Designing a minibinder for an Hpt domain-containing protein from Aquimonas

Target sequence: MSIDGFDSLLALYRLALKDKRLKLRRYMASIREAASNEAAEADVTELRGMLHKMAGSAGAYGFPEVSDKARAIERQWIAWIKSPAEARRPVQALCAELLTPTLELLVLIDKAIAAASQATEEQEDP

Starting binder sequence: SEAIRRYNRLYRELQINPKDSPATTKAKLMELAEALGVPVPEDASLSDVIQALEDWLKEQLRRQ

Here is the predicted structure of the unmutated complex.
Amino acid sequence: MSIDGFDSLLALYRLALKDKRLKLRRYMASIREAASNEAAEADVTELRGMLHKMAGSAGAYGFPEVSDKARAIERQWIAWIKSPAEARRPVQALCAELLTPTLELLVLIDKAIAAASQATEEQEDP
Amino acid sequence: SEAIRRYNRLYRELQINPKDSPATTKAKLMELAEALGVPVPEDASLSDVIQALEDWLKEQLRRQ
């Protein structure tokens, strides 16, 4: 397998990570501002799906810390989704609890973006 | 792997900037997909275009 081919995939994955970073921030803001648990359900469901996909792809591209953190956050949202509506804690309380782990995930995503951008910039050096 | 080298040349020519908006990035990647003959609907999201190009690259690597 050619190193150029893997570098191409990494460069493209860098763009995927940037897109997910923006979406992660948008979902957290939308969930924090939601008027009710019911109003947040669609965004929580989509955020959970994005975290699931991120965990799988990050592991495949060699970013296990992104993968592990995304899975840990996803599990918390899964537990909220699985709770009966009348027993669910306020979504804003869970969002606040997950703020720090989510900021940590954003830092890990930024590190992965920097590592993947090496593929585009290093082609100039050799 | 001429296909991958052509991909890389075209990708560099797009000059995707870290500050590009998602809409601008999508437009540039749509140009790349068109040049490579990778079918992507006009209403595709940025995520969809990235996925289509990733699948195409993986297929080229599998053929090597």

Every structure and binding effect described here is predicted by computation, not measured.

1. What follows from Asn8→Val + Leu29→Ala + Ile50→Val + Lys58→Phe in the starting binder? Asn8 hydrogen-bonds to target Ser8, Leu29 meets target Leu15, Ile50 covers target Leu12, Leu15 and Ala16, and Lys58 lies against target Leu9. Prediction: Computed binding goes down sharply, and no reliable complex emerges. The shorter Ala29 and Val50 may leave the target's leucines poorly covered. The starting binder remains the working design.

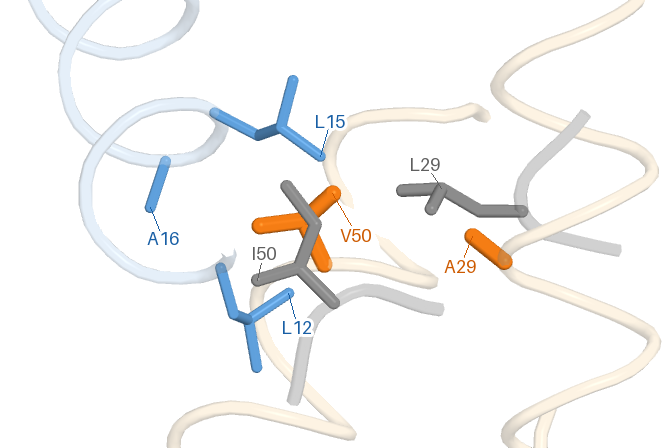
Ile50→Val and Leu29→Ala beside target Leu12, Leu15 and Ala16, with old side chains gray, new ones orange and target residues blue. Here and below, any dashes link polar atoms that lie close in one sampled model; the text counts only contacts that most of the models share.

2. How does Arg12→Lys + Pro22→Asp + Leu57→Tyr + Gln64→Thr fare? Leu57 rests on target Ser8 and Leu9, Pro22 and Gln64 graze the target, and Arg12 has no steady partner. Prediction: The set is expected to reduce affinity greatly and is dropped. The binder's placement becomes uncertain, perhaps because tyrosine is too bulky for the space Leu57 fills.

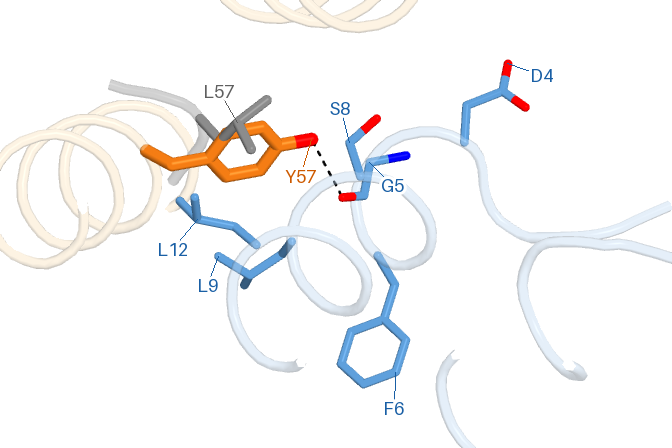
Leu57→Tyr among target residues including Ser8, Leu9 and Leu12.

3. What about Tyr11→Asn + Leu46→Met? Tyr11 lies against target Leu15, and Leu46 against target Asp19. Prediction: The pair is predicted to be very damaging and is not kept. Met46 still reaches target Asp19, but Asn11 holds no lasting contact, so losing the ring that covers a nonpolar patch is the likelier cause.

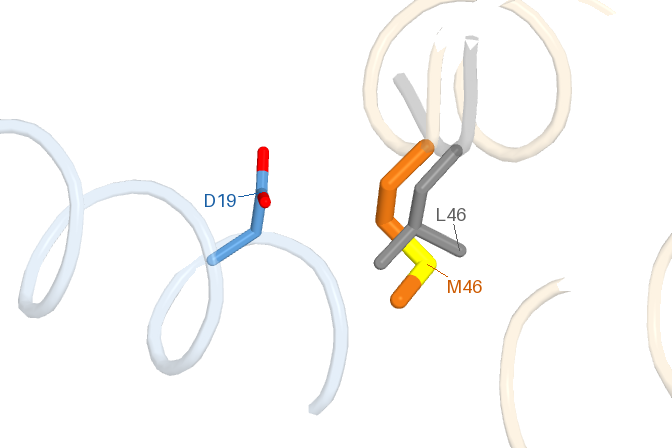
Leu46→Met next to target Asp19.

4. What does Leu46→His + Lys58→Pro do? These third-helix residues touch target Asp19 and Leu9, respectively. Prediction: It is predicted to impair binding severely, so the working design stands. No dependable binding arrangement is found. Proline lacks a backbone hydrogen-bond donor and may distort the helix carrying most of the interface.

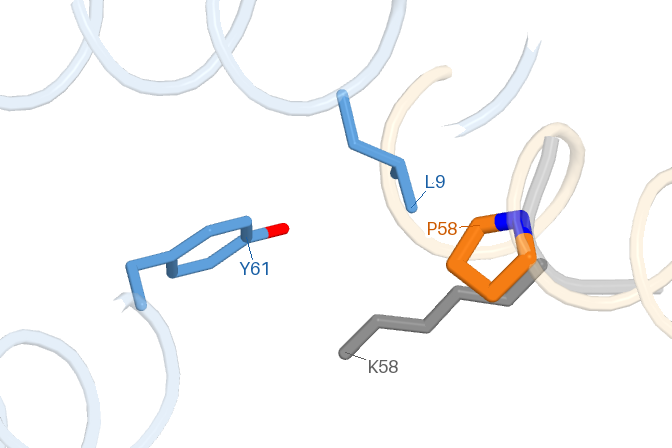
Lys58→Pro overlaid on the working complex near target Leu9 and Tyr61.

5. How does the binder respond to Tyr7→Leu + Thr25→Gly + Gln64→Asn? Tyr7 leans on target Ser8, while Thr25 and Gln64 only brush target Leu15 and Ser2. Prediction: Computed binding falls steeply, the complex is poorly defined, and all three are discarded. Removing a ring from the first helix could cost contact area, and glycine could loosen the second helix.

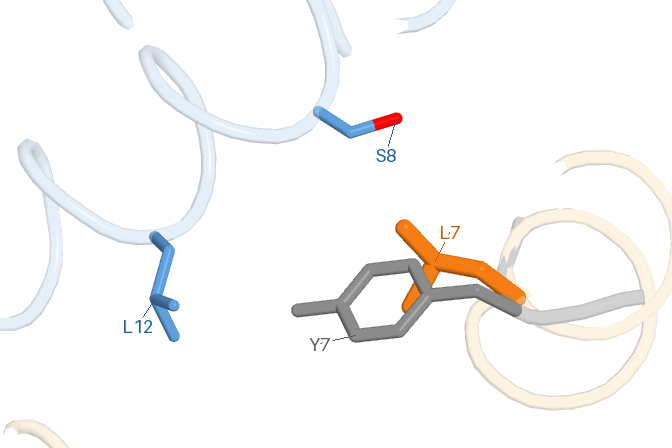
Leu7 overlaid in place of Tyr7, near target Ser8 and Leu12.

6. What comes of Leu29→Ile + Glu54→Lys + Leu57→Asn? Leu29 touches target Leu15, Glu54 hydrogen-bonds to target Tyr61, and Leu57 meets target Ser8 and Leu9. Prediction: A large loss of affinity is expected, and the working design is unchanged. The model cannot settle on a placement. A polar amide at 57 probably suits the leucine-rich surface poorly, and the charge reversal at 54 may add to the loss.

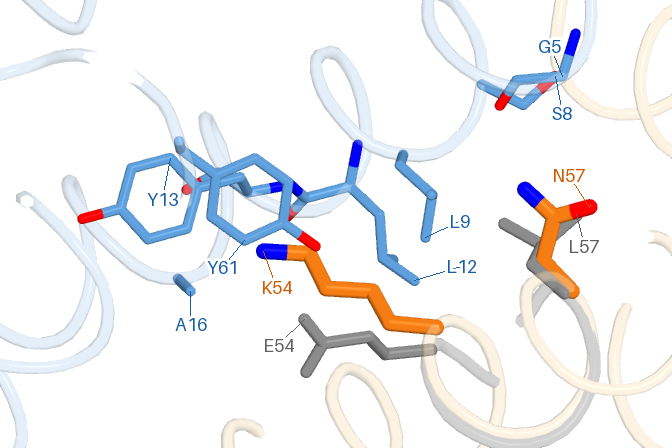
Glu54→Lys and Leu57→Asn overlaid near target Leu9, Leu12 and Tyr61.

7. What is the effect of Tyr11→Met + Arg12→Leu? Tyr11 contacts target Leu15, whereas Arg12 has no regular contact. Prediction: Computed binding goes down, and neither is retained. Met11 only skims target Leu15 and Leu12 of the binder finds no partner, although binder Ser47 gains hydrogen bonds to target Asp19 and Lys23. A flexible chain at 11 seems to cover less than a ring does.

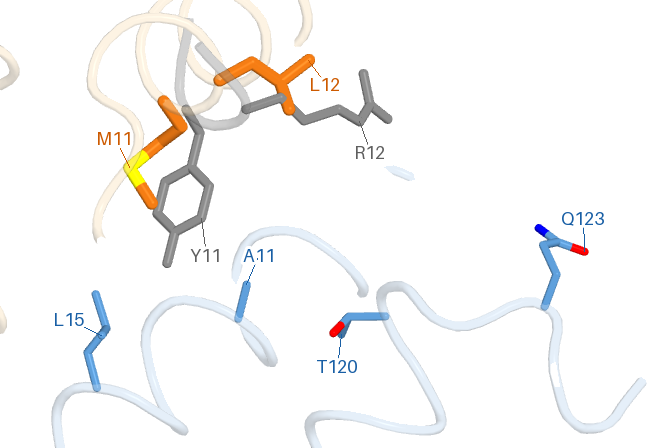
Tyr11→Met and Arg12→Leu near target Ala11, Leu15 and Gln123.

8. Where does Tyr7→Phe + Asn8→Pro + Gln51→Glu lead? Tyr7 rests on target Ser8, Asn8 hydrogen-bonds to that serine, and Gln51 has no stable contact. Prediction: The combination is expected to enhance affinity and becomes the working design. Phe7 touches target Leu12 as well as Ser8, while binder Ile50 loses that leucine. Pro8 gives up the hydrogen bond, Glu51 remains unpaired, and binder Arg12 meets target Glu124. A fully nonpolar ring may suit target Leu12, though no replacement is tested alone.

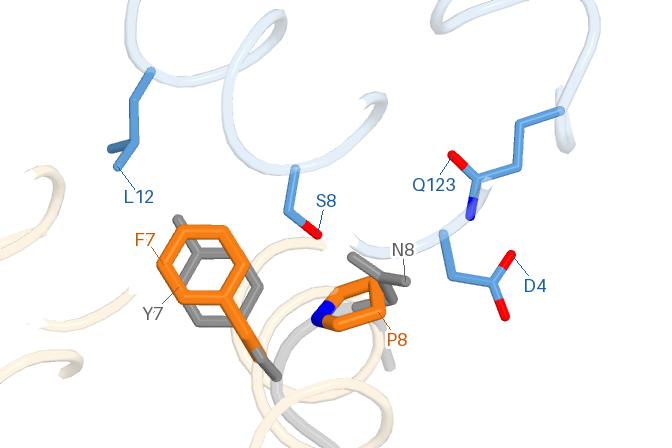
Tyr7→Phe and Asn8→Pro near target Asp4, Ser8 and Leu12.

9. What happens with Phe7→Tyr + Glu54→Asn + Lys58→Glu? Phe7 covers target Ser8 and Leu12, Glu54 hydrogen-bonds to target Tyr61, and Lys58 touches target Leu9. Prediction: These are predicted to impair binding and are set aside. The binder shifts, with Tyr7 and Asn54 hydrogen-bonding to the backbone of target Ser8 and Leu12, respectively, and Glu58 meeting target Ser57. Binder Tyr11 and Ile16 both leave target Leu15, which may outweigh the new bonds.

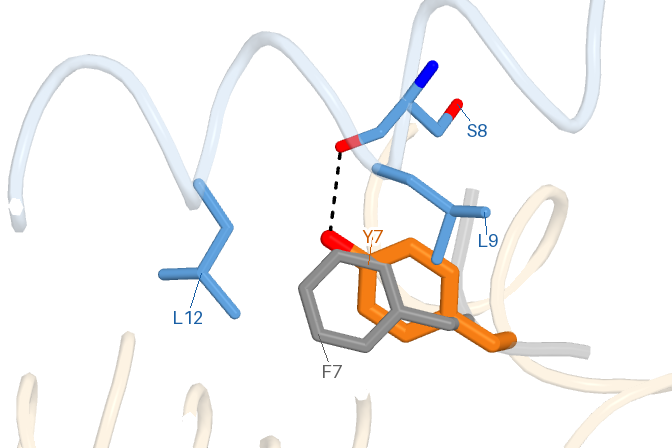
Phe7→Tyr beside target Ser8, Leu9 and Leu12, with the old binder laid onto the new pose.

10. How does Tyr11→Phe + Lys19→Asn compare? Tyr11 now sits against target Ala11 and Leu15, and the loop residue Lys19 has no steady partner. Prediction: Computed binding goes up, and both enter the working design. Phe11 keeps the same neighbours and Asn19 gains none, so the contacts do not explain the gain.

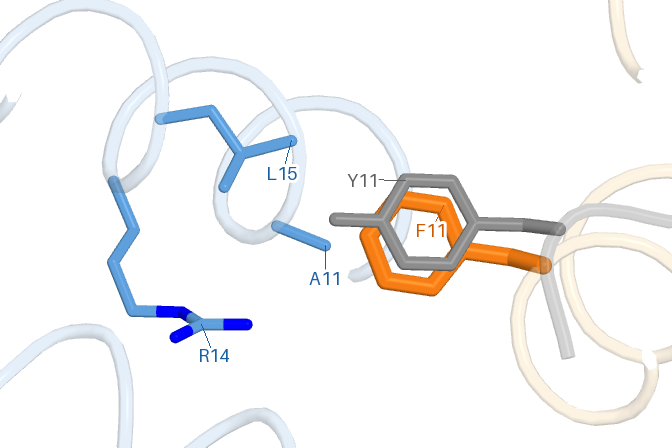
Tyr11→Phe near target Ala11, Arg14 and Leu15.

11. What results from Phe11→Ala + Arg12→Pro + Pro22→Ile? Phe11 covers target Ala11 and Leu15, Arg12 lacks a persistent contact, and Pro22 grazes target Leu22. Prediction: Affinity is expected to drop greatly, and the design is abandoned. No trustworthy complex forms, plausibly because alanine strips away the ring while proline disturbs the first helix.

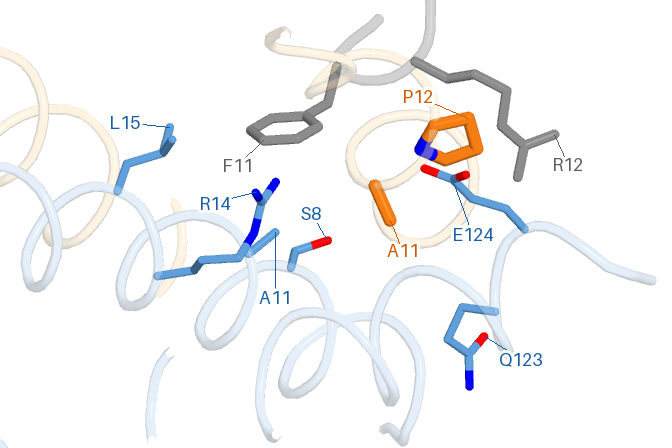
Phe11→Ala and Arg12→Pro overlaid near target Ser8, Ala11 and Leu15.

12. What does Arg12→Gln + Ser47→Arg + Leu57→Asp bring? Arg12 is unpaired, Ser47 lightly touches target Asp19 and Lys23, and Leu57 contacts target Ser8, Leu9 and Leu12. Prediction: The set is predicted to be highly damaging and goes no further. The binder has no well-defined position. Burying aspartate against leucines is probably costly, and Arg47 may crowd or repel target Lys23.

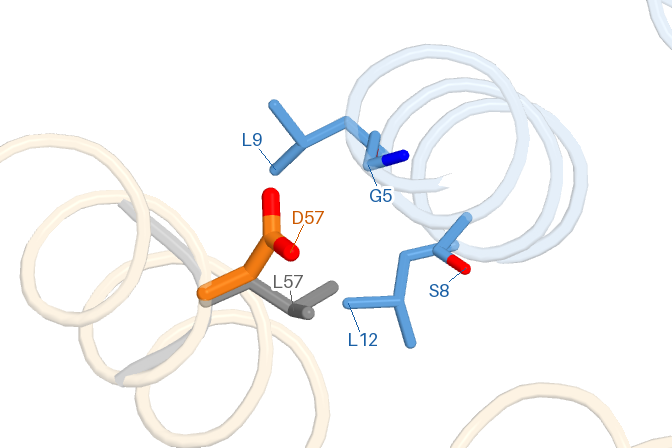
Leu57→Asp overlaid near target Ser8, Leu9 and Leu12.

13. How about Phe7→Tyr + Arg12→His + Thr25→Leu + Leu46→Phe? Phe7 touches target Ser8 and Leu12, Thr25 now meets target Leu15, Leu46 lies against target Asp19, and Arg12 is unpaired. Prediction: Computed binding goes far down, leaving the working design as it is. The binder moves, and Tyr7 again hydrogen-bonds to the backbone of target Ser8. His12 is unpaired, and Leu25 and Phe46 make only glancing contact. Binder Phe11 and Leu29 both lose target Leu15, whose exposure may account for the drop.

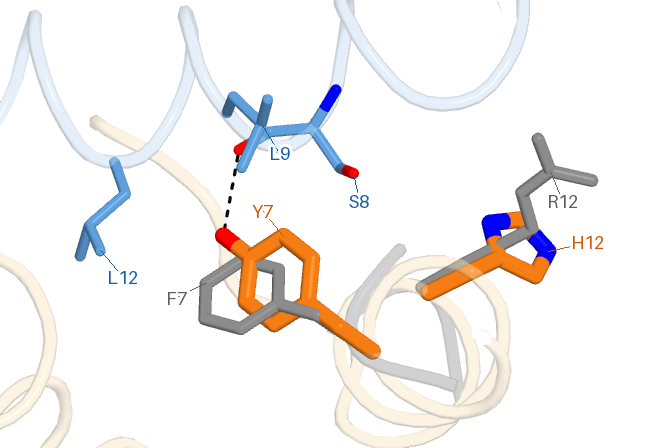
Phe7→Tyr and Arg12→His near target Ser8, Leu9 and Leu12, with the old binder laid onto the new pose.

14. What is the outcome of Pro18→Tyr + Ile50→Val? The loop residue Pro18 makes a backbone hydrogen bond to target Lys18, and Ile50 covers target Leu15 and Ala16. Prediction: The pair is expected to reduce affinity and is not adopted. Tyr18 keeps that bond, adds one to target Arg21, and touches target Arg14, Lys18 and Ile113. Val50 contacts target Leu12 in place of Leu15 and Ala16. Extra contacts at the edge may not repay thinner central packing or the loss of proline's rigidity.

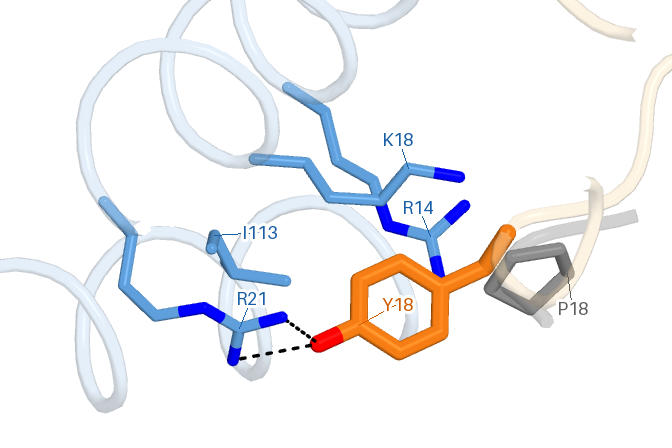
Pro18→Tyr among target Arg14, Lys18, Arg21 and Ile113.

15. What follows from Phe11→Tyr + Lys58→Asn? Phe11 rests on target Ala11 and Leu15, and Lys58 on target Leu9. Prediction: This is predicted to improve binding and becomes the working design. The binder shifts, Tyr11 contacts target Ser8, Ala11 and Leu12, and Asn58 hydrogen-bonds to target Tyr61 in place of binder Glu54. Binder Ile4, Phe7 and Pro8 gain target Met1, Leu9 and Gly5, respectively, while Pro18 and Leu46 lose their contacts. Since both rings at 11 appear in predicted gains, the new seating probably matters more than the hydroxyl itself.

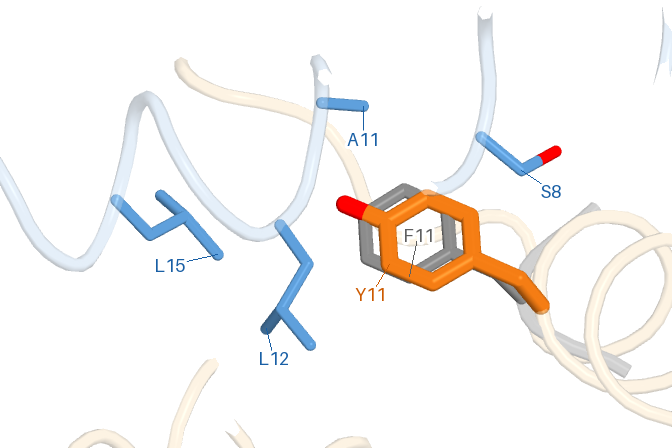
Phe11→Tyr near target Ser8, Ala11, Leu12 and Leu15, with the old binder laid onto the new pose.

16. How does Tyr11→Leu + Glu54→Ile fare? Tyr11 touches target Ser8, Ala11 and Leu12, while Glu54 now meets target Ala16 and forms a salt bridge with target Lys20. Prediction: Computed binding declines steeply, so both are rejected. The complex cannot be modelled with confidence. Isoleucine cannot form the salt bridge and leucine offers less surface than the ring, and either could be responsible.

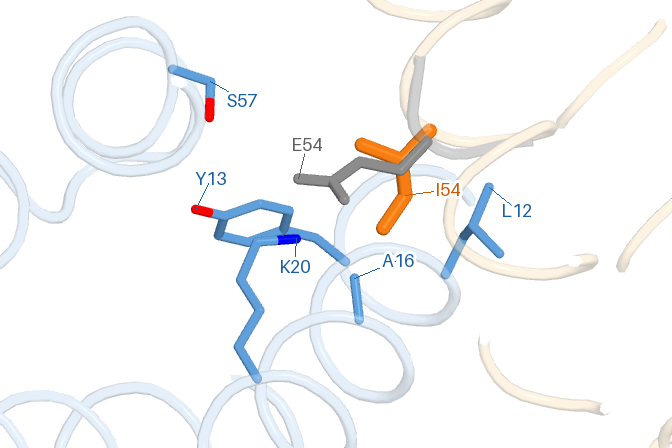
Glu54→Ile overlaid near target Tyr13, Ala16 and Lys20.

17. What does Arg12→Tyr + Leu14→Arg + Gln15→Arg + Thr25→Leu do? Arg12 currently forms a salt bridge with target Asp4, and the other three have no steady contacts. Prediction: The set is predicted to be advantageous and joins the working design. Tyr12 lies against target Ser8 and hydrogen-bonds to its backbone, Leu25 reaches target Leu15, and binder Glu54 adds target Tyr13. Neither new arginine finds a partner. Tyr12 and Leu25 plausibly extend the covered surface, though Leu25 makes little contact in design 13, so its value may depend on the seating.

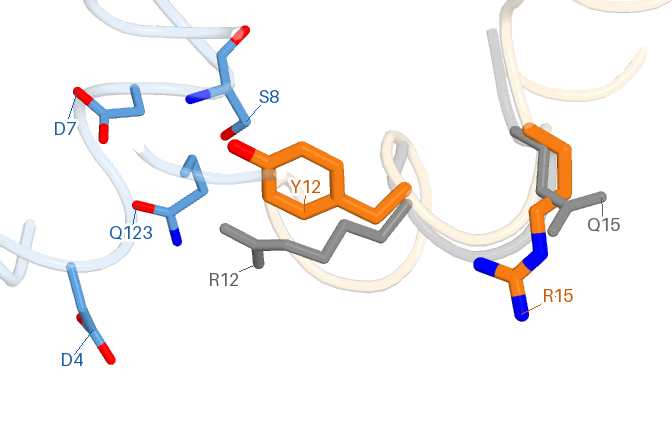
Arg12→Tyr and Gln15→Arg near target Asp4, Asp7, Ser8 and Gln123.

18. What comes of Phe7→Tyr + Leu53→Val + Asn58→Tyr + Leu61→Lys? Phe7 spans target Ser8, Leu9 and Leu12, and Leu53 touches target Leu12. Asn58 hydrogen-bonds to target Tyr61, with Leu61 resting against the same residue. Prediction: The set is expected to reduce affinity greatly and is discarded. No convincing placement remains, probably because the nonpolar core and the contacts around target Tyr61 are disturbed together.

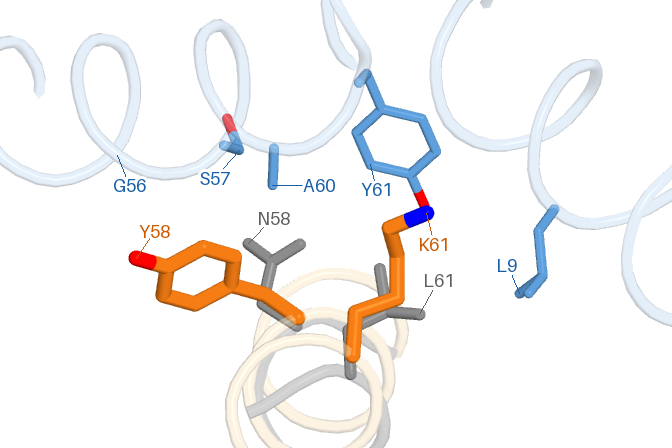
Asn58→Tyr and Leu61→Lys near target Leu9, Ser57 and Tyr61.

The best overall is design 17, with a confidently modelled interface and far better predicted binding than the start. It carries Tyr7→Phe + Asn8→Pro + Arg12→Tyr + Leu14→Arg + Gln15→Arg + Lys19→Asn + Thr25→Leu + Gln51→Glu + Lys58→Asn, with position 11 back at tyrosine.

Final binder sequence: SEAIRRFPRLYYERRINPNDSPATLKAKLMELAEALGVPVPEDASLSDVIEALEDWLNEQLRRQ

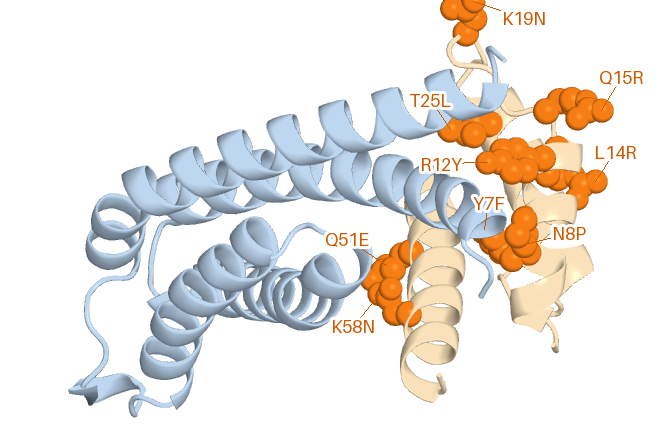
The final complex, with the target pale blue, the binder pale orange and side chains that differ from the start as orange spheres.

What does this target want from a binder? The predictions favor nonpolar cover over the target's Leu9, Leu12, Leu15 and Ala16, supplied by binder Phe7, Leu25, Leu29, Ile50, Leu53 and Leu57. They also favor an aromatic ring at binder position 11, with Tyr12 alongside it against target Ser8.

Around that core, the favored design matches the target's polar groups. Binder Ser47 hydrogen-bonds to target Asp19 and Lys23, Glu54 pairs with target Lys20, and Glu51 and Asp55 pair with target Lys53. Binder Asn58 and Leu61 engage target Tyr61.

The predictions argue against shortening binder residues 29, 50 or 53, putting polar or bulky groups at 57, removing the ring at 11, giving up Glu54, or returning Phe7 to tyrosine. Proline is accommodated at 8 but accompanies large predicted losses at 12 and 58. Because every design changes several residues, these preferences are inferences from combinations.